Side-chain substitutions in an antibody Fv designed against a YCII-related protein

The target was a YCII-related domain-containing protein from Chloroflexota: MGSFSEVPLPDFIYLIHPLREGFFENPTEEENTAMEEHFQYLKTGMHTGQVVLAGPCLDDTFGLVVFQAQDETSAHAFMMEDPSIQKNVMMAELHPFRISLLGTR

The starting Fv, with heavy (HC) and light (LC) chains each numbered sequentially: VH: EVQLVESGGGLVQPGGSLRLSCAASGFKLGNHLIHWVRQAPGKGLEWVAYILSMWEIMDYADSVKGRFTISADTSKNTAYLQMNSLRAEDTAVYYCARITPRKKKKKKKRKDYWGQGTLVTVSS VL: DIQMTQSPSSLSASVGDRVTITCRASQDIDDDLAWYQQKPGKAPKLLIYSADNLASGVPSRFSGSGSGTDFTLTISSLQPEDFATYYCQQQTYVYLTFGQGTKVEIK

Every structure here was computed rather than measured, and every effect on binding was a prediction drawn from how a model judged the interface.

The first variant made the substitution HC N31→R in CDR-H1, where the asparagine lay against target P27 and hydrogen-bonded to target N32. Compared with the starting design, which served as the reference (the best design so far), the predicted effect was negative. The Fv could no longer be placed reliably on the target, perhaps because arginine was too long for a spot that suited a short polar side chain.

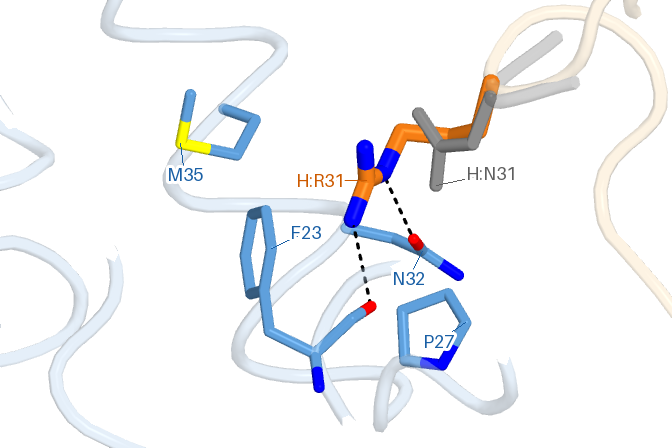
HC N31→R, with the old side chain in gray, the new one in orange, and target F23, P27, N32 and M35 in blue. Here and below, any dashes link polar atoms that lie close in one sampled model; some don't hold up in repeat predictions, and the text doesn't count them.

Next came HC Y50→I, P101→G and K108→L together. HC Y50 had grazed target L58, HC P101 had skimmed the target loop from L58 to D60, and HC K108 had rested on target E25 and formed a salt bridge with it. The combination was predicted to be very harmful. No dependable binding arrangement emerged. A lost charge pair, a more flexible CDR-H3 and the missing aromatic ring could each have contributed.

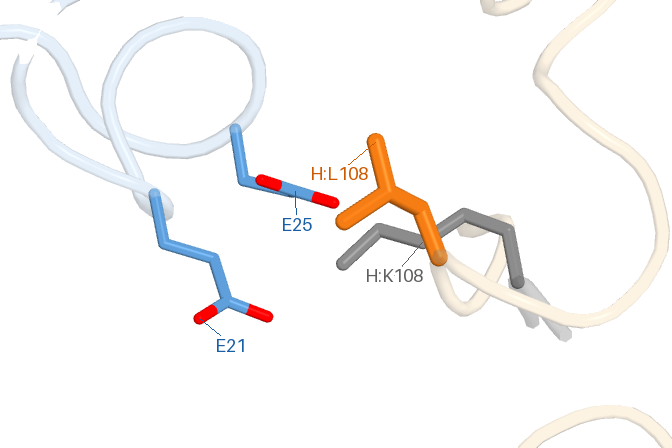
HC K108→L beside target E21 and E25.

Another variant combined HC L33→V, L52→R and K108→D. Both leucines had lightly touched target L58, with HC L52 also brushing target P56, while the lysine had paired with target E25. The predicted effect was strongly negative, and the complex was too uncertain to read contacts from. Plausibly, a charged arginine fitted poorly beside a nonpolar patch and aspartate repelled target E25, though neither was tested alone.

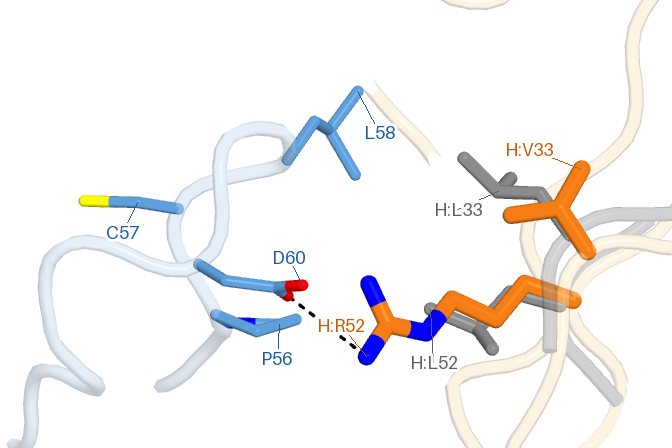
HC L52→R and L33→V near target P56, C57, L58 and D60.

HC W55→F was tried with HC P101→G and K103→R. The tryptophan in CDR-H2 had sat against target H38, F39 and P56, the proline had skimmed target L58 to D60, and the lysine had formed a salt bridge with target D60. The predicted effect was neutral, and the reference stayed. Phenylalanine kept target F39 and P56, glycine made no lasting contact, and arginine only grazed target D59, while HC M54 picked up target E36. The smaller ring seemed able to do the essential work, although gains and losses may have cancelled.

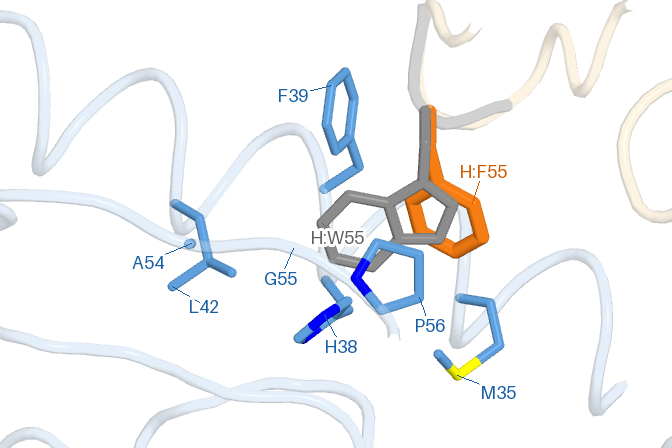
HC W55→F among target M35, H38, F39, L42 and P56.

HC L52→Y was then made alone, replacing the leucine at the edge of target P56 and L58. It was predicted to be harmful. Tyrosine made fuller contact with target L58, so the contacts did not explain the loss.

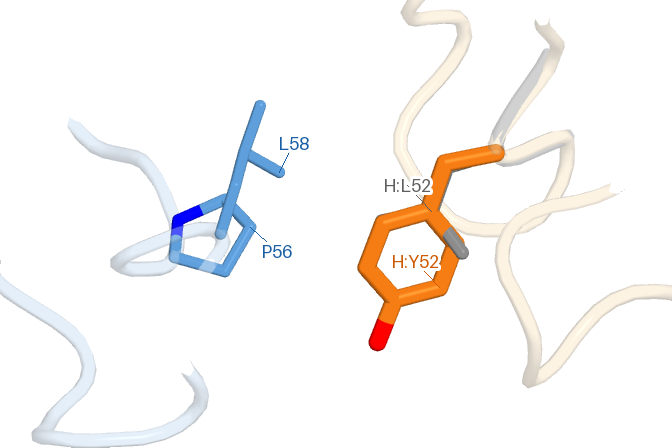
HC L52→Y next to target P56 and L58.

The following variant changed CDR-H2 through HC Y50→W, E56→V and I57→P. The tyrosine had grazed target L58, the glutamate had leaned on target F39 while forming a salt bridge with target K43, and the isoleucine had covered target P56 and L58. This was predicted to be severely harmful. The model found no trustworthy placement. Valine could not pair with a lysine, proline may have distorted the backbone, and tryptophan may have crowded its neighbors, but their shares could not be separated.

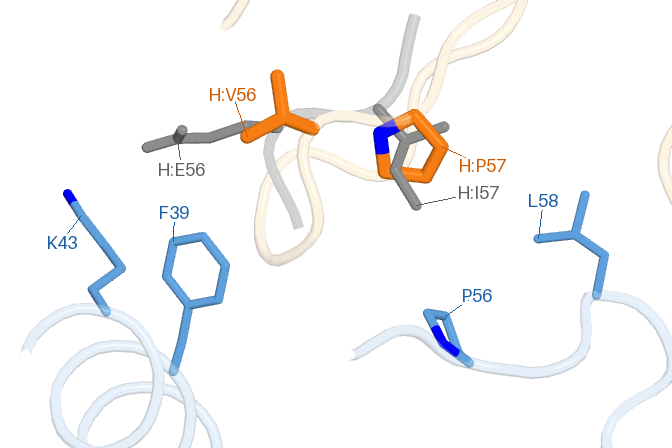
HC E56→V and I57→P with target F39, K43, P56 and L58.

HC Y50→G changed only the tyrosine that had made glancing contact with target L58. The predicted effect was strongly negative, leaving the Fv without a well-defined position on the target. So slight a contact hardly accounted for that. More likely the ring supported the surrounding binding loops, and glycine left a cavity and a looser backbone.

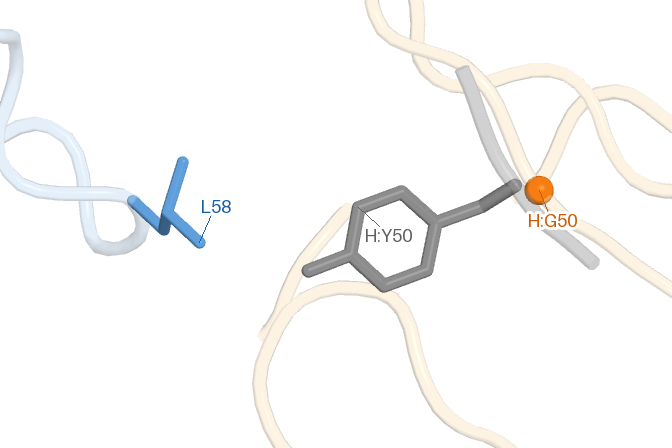
HC Y50→G near target L58.

HC K28→Y, T100→P and K104→R came as a set. HC K28 had formed a salt bridge with target E29 and lain against target N32, whereas the two CDR-H3 residues had no consistent target contact. The set was predicted to be helpful, and all three substitutions entered the reference. Tyrosine gave up the salt bridge but kept target N32, and it both contacted and hydrogen-bonded to target E36. HC P100 stayed clear of the target, and HC R104 brushed target D59 and T61. Elsewhere, HC M54 gained target E36 and HC N31 lost its packing against target P27. A ring lying along the helix with a hydrogen-bonding tip was an appealing explanation, but proline might also have helped by stiffening CDR-H3.

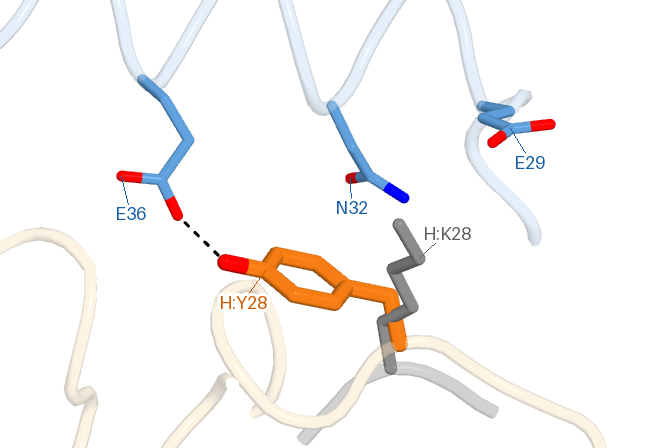
HC K28→Y alongside target E29, N32 and E36.

On that reference, a variant introduced HC Y28→P, L52→A and I57→R. The tyrosine had engaged target N32 and E36, the leucine had just reached target L58, and the isoleucine had rested on target P56. A large negative effect was predicted, with no credible bound geometry. Proline could not supply the tyrosine's hydrogen bond, and the other two substitutions probably eroded the nonpolar surface facing target P56 and L58.

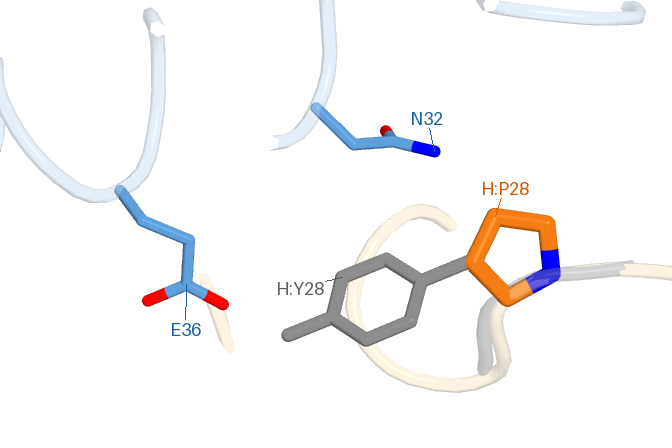
HC Y28→P with target N32 and E36, the variant overlaid on the earlier design's pose.

HC I57→L exchanged the isoleucine on target P56 for its isomer. The substitution was predicted to be very harmful, and the model could not settle on a complex. Since size and hydrophobicity were nearly unchanged, shape was the likely issue. Isoleucine's branch next to the backbone may have both steadied the local conformation and fitted the target's proline ring.

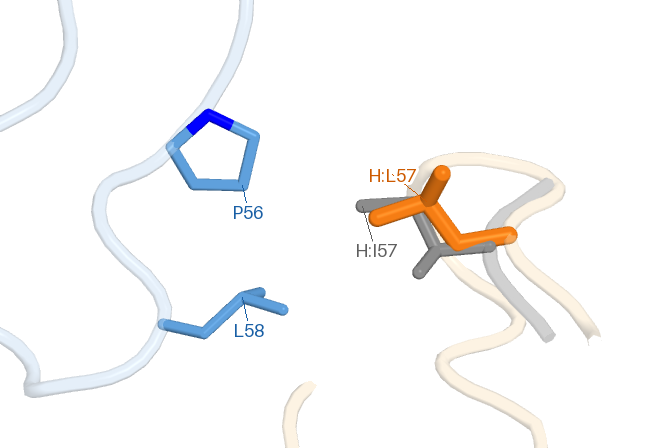
HC I57→L beside target P56 and L58.

Both chains were changed in a variant carrying HC M54→V, HC R102→N and LC V94→Y. The methionine had lain across target M35 and E36, the arginine had grazed target D59, and the valine in CDR-L3 had pressed against target L58. The predicted effect was markedly negative. No new contacts could be assigned with confidence. Valine may have been too short to reach the helix as methionine did, or tyrosine too bulky beside target L58.

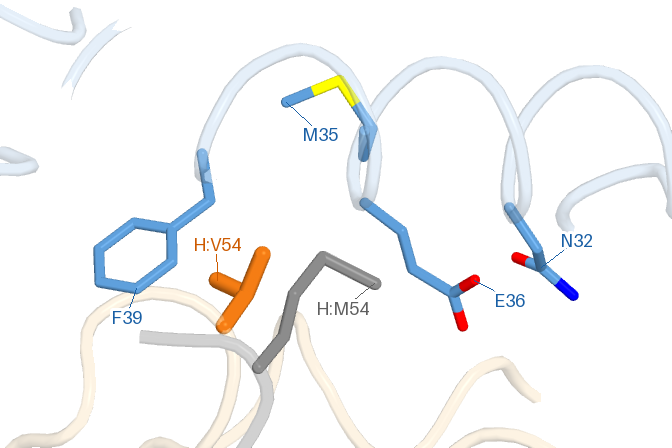
HC M54→V facing target N32, M35, E36 and F39.

HC K103→E reversed the charge of a lysine that by then formed salt bridges with both target E25 and D60. It was predicted to be harmful. Glutamate held no stable contact with the target, and although HC K108 gained packing against target E25, that did not make up the difference. The simplest reading was that this acidic patch favored a positive partner, consistent with the earlier neutral variant that had arginine here.

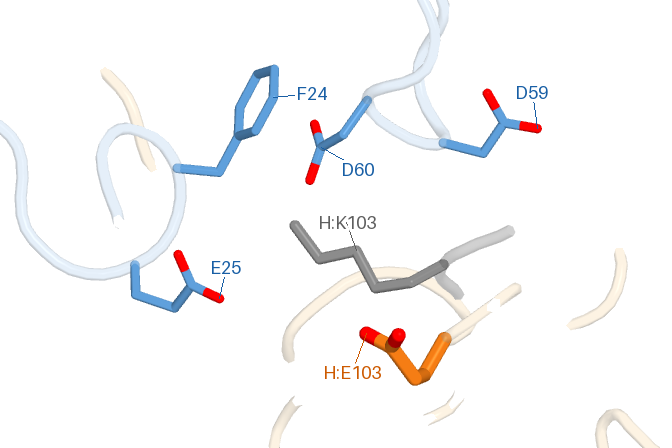
HC K103→E near target F24, E25, D59 and D60.

HC N31→S replaced the asparagine that was hydrogen-bonded to target N32. The predicted effect was positive, and serine was carried into the reference. It touched target P27 and N32 only lightly, while HC W55 gained contact with target M35. Given the earlier result with arginine, a small residue here may have let the neighboring loop seat better against the helix, outweighing the lost hydrogen bond.

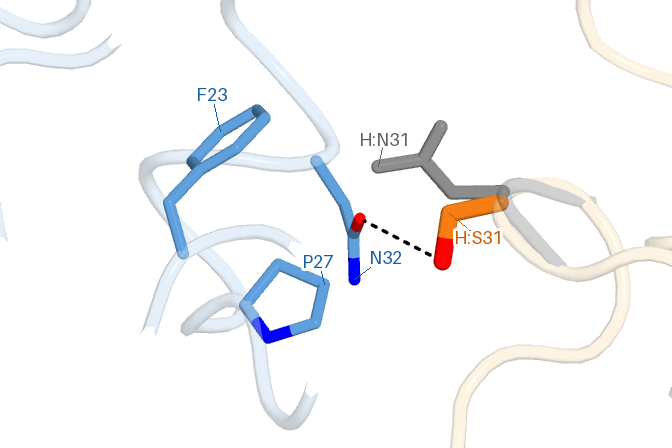
HC N31→S with target F23, P27 and N32.

In HC K108→R, the outgoing lysine had been paired with target E21 in the current reference. The substitution was predicted to be harmless but no improvement, and it was not kept. Arginine formed a salt bridge with target E25 instead, apparently trading one acidic partner for an equivalent one.

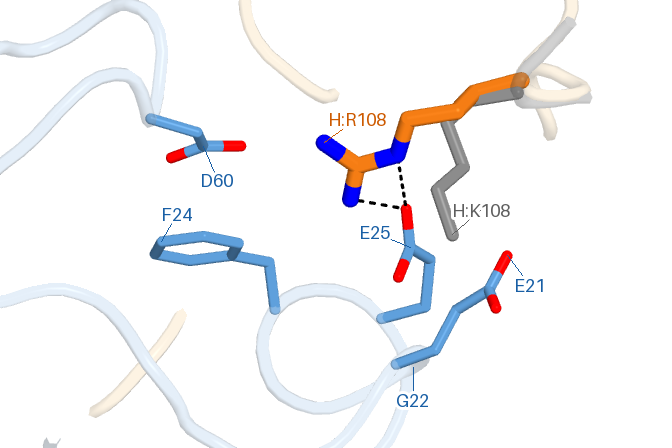
HC K108→R among target E21, F24, E25 and D60.

HC R102→Y put an aromatic ring in place of an arginine that had only brushed target D59. Predicted binding was essentially unchanged, so the reference retained arginine. Tyrosine made the same faint contact, suggesting that the charge at this position contributed little.

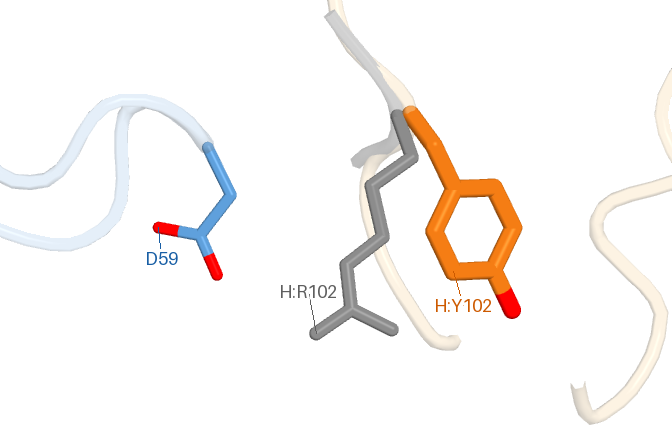
HC R102→Y next to target D59.

A further variant joined HC L52→Y, W55→F and P101→R. The leucine had grazed target L58, the tryptophan had spanned target M35, H38, F39 and P56, and the proline had rested against target L58. Together they were predicted to be helpful, and all three passed into the reference. Tyrosine settled against target L58, phenylalanine retained target F39 and P56, and arginine lay along target L58 and D60, forming a salt bridge with the latter.

Arginine was a plausible source of the gain, with a nonpolar stem suited to leucine and a charged tip suited to aspartate. It was never tested alone, however. HC L52→Y had been unfavorable by itself in the starting design, so its cost was either outweighed here or relieved by its changed surroundings.

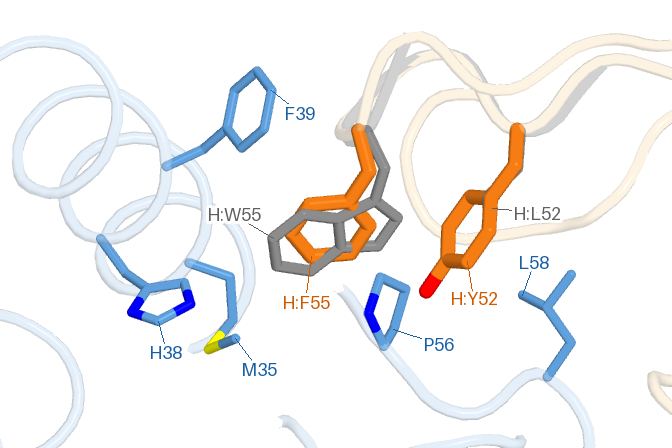
HC W55→F and L52→Y with target M35, H38, F39, P56 and L58.

HC S31→T, R98→E and R104→D were then applied together. The serine had lightly touched target P27 and N32, HC R98 had just reached target E25, and HC R104 had lain against target D59. The predicted effect was strongly negative. Threonine pressed on target P27 and neither new acidic residue held a target contact, though HC R102 gained one with target D60. Two charge reversals facing an acidic surface were a likely cause, and the extra bulk at HC position 31 may have added to it.

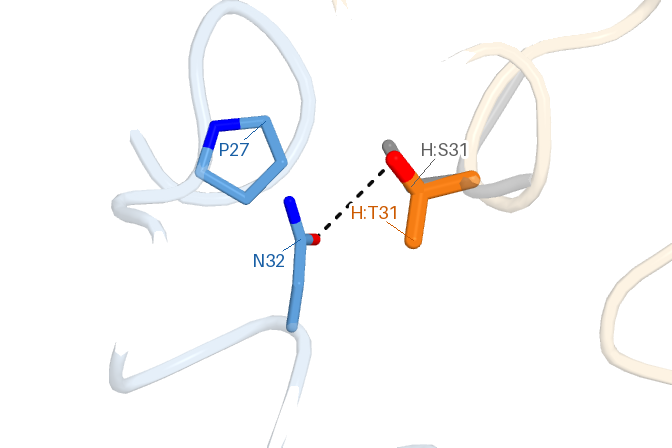
HC S31→T beside target P27 and N32.

HC S31→I was combined with HC R104→K and K108→G. Again the serine had skimmed target P27 and N32 and the arginine had contacted target D59, while HC K108 had no persistent partner in this reference. This variant was predicted to be very harmful. Isoleucine sat against target P27, lysine only grazed target D59 and T61, and glycine made no lasting contact. A branched residue at HC position 31 may have held the Fv off the target, but weaker contact with target D59 and a more flexible, less positive CDR-H3 were also possible causes.

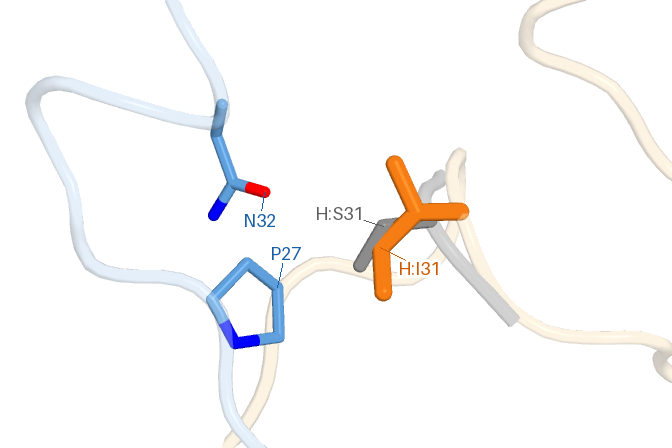
HC S31→I beside target P27 and N32.

The best design overall carried HC K28→Y, N31→S, L52→Y, W55→F, T100→P, P101→R and K104→R, with the LC unchanged. Its predicted binding was far better than that of the start, and its interface was modelled with confidence.

Its sequence was: VH: EVQLVESGGGLVQPGGSLRLSCAASGFYLGSHLIHWVRQAPGKGLEWVAYIYSMFEIMDYADSVKGRFTISADTSKNTAYLQMNSLRAEDTAVYYCARIPRRKRKKKKKRKDYWGQGTLVTVSS VL: DIQMTQSPSSLSASVGDRVTITCRASQDIDDDLAWYQQKPGKAPKLLIYSADNLASGVPSRFSGSGSGTDFTLTISSLQPEDFATYYCQQQTYVYLTFGQGTKVEIK

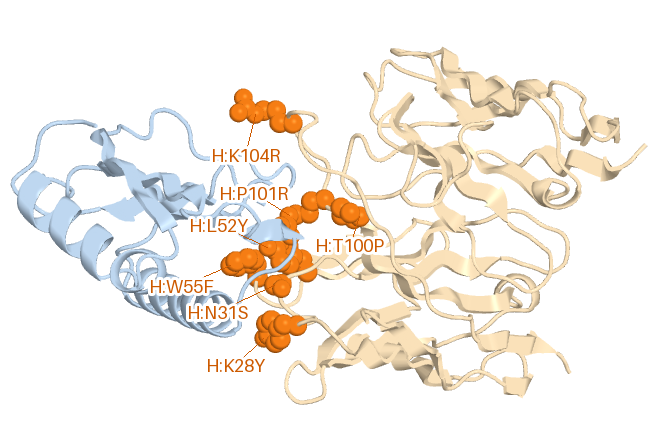
The whole final complex, with the target in pale blue, the binder in pale orange, and side chains that differ from the start as orange spheres.

Taken together, the predictions favored a closely fitted nonpolar center over target M35, F39, P56 and L58. This came from a long, flexible methionine at HC 54, an aromatic ring at HC 55, isoleucine at HC 57, and HC Y52 and LC V94 on target L58. At its edge, HC E56 paired with target K43. Along the helix bearing target N32 and E36, the favored design had a hydrogen-bonding tyrosine at HC 28 and a small serine at HC 31. Opposite target E25, D59 and D60, the predictions favored long, positive side chains at HC 101, 103 and 104, whereas HC 102 tolerated tyrosine and HC 108 accepted either lysine or arginine.

The clearest things to avoid, each predicted from a single substitution, were arginine at HC 31, glycine in place of HC Y50, leucine at HC 57, glutamate at HC 103, and tyrosine at HC 52 as a lone change to the starting design. Less directly, the combined variants argued against acidic residues in CDR-H3, branched residues at HC 31, and new charges facing target P56 and L58.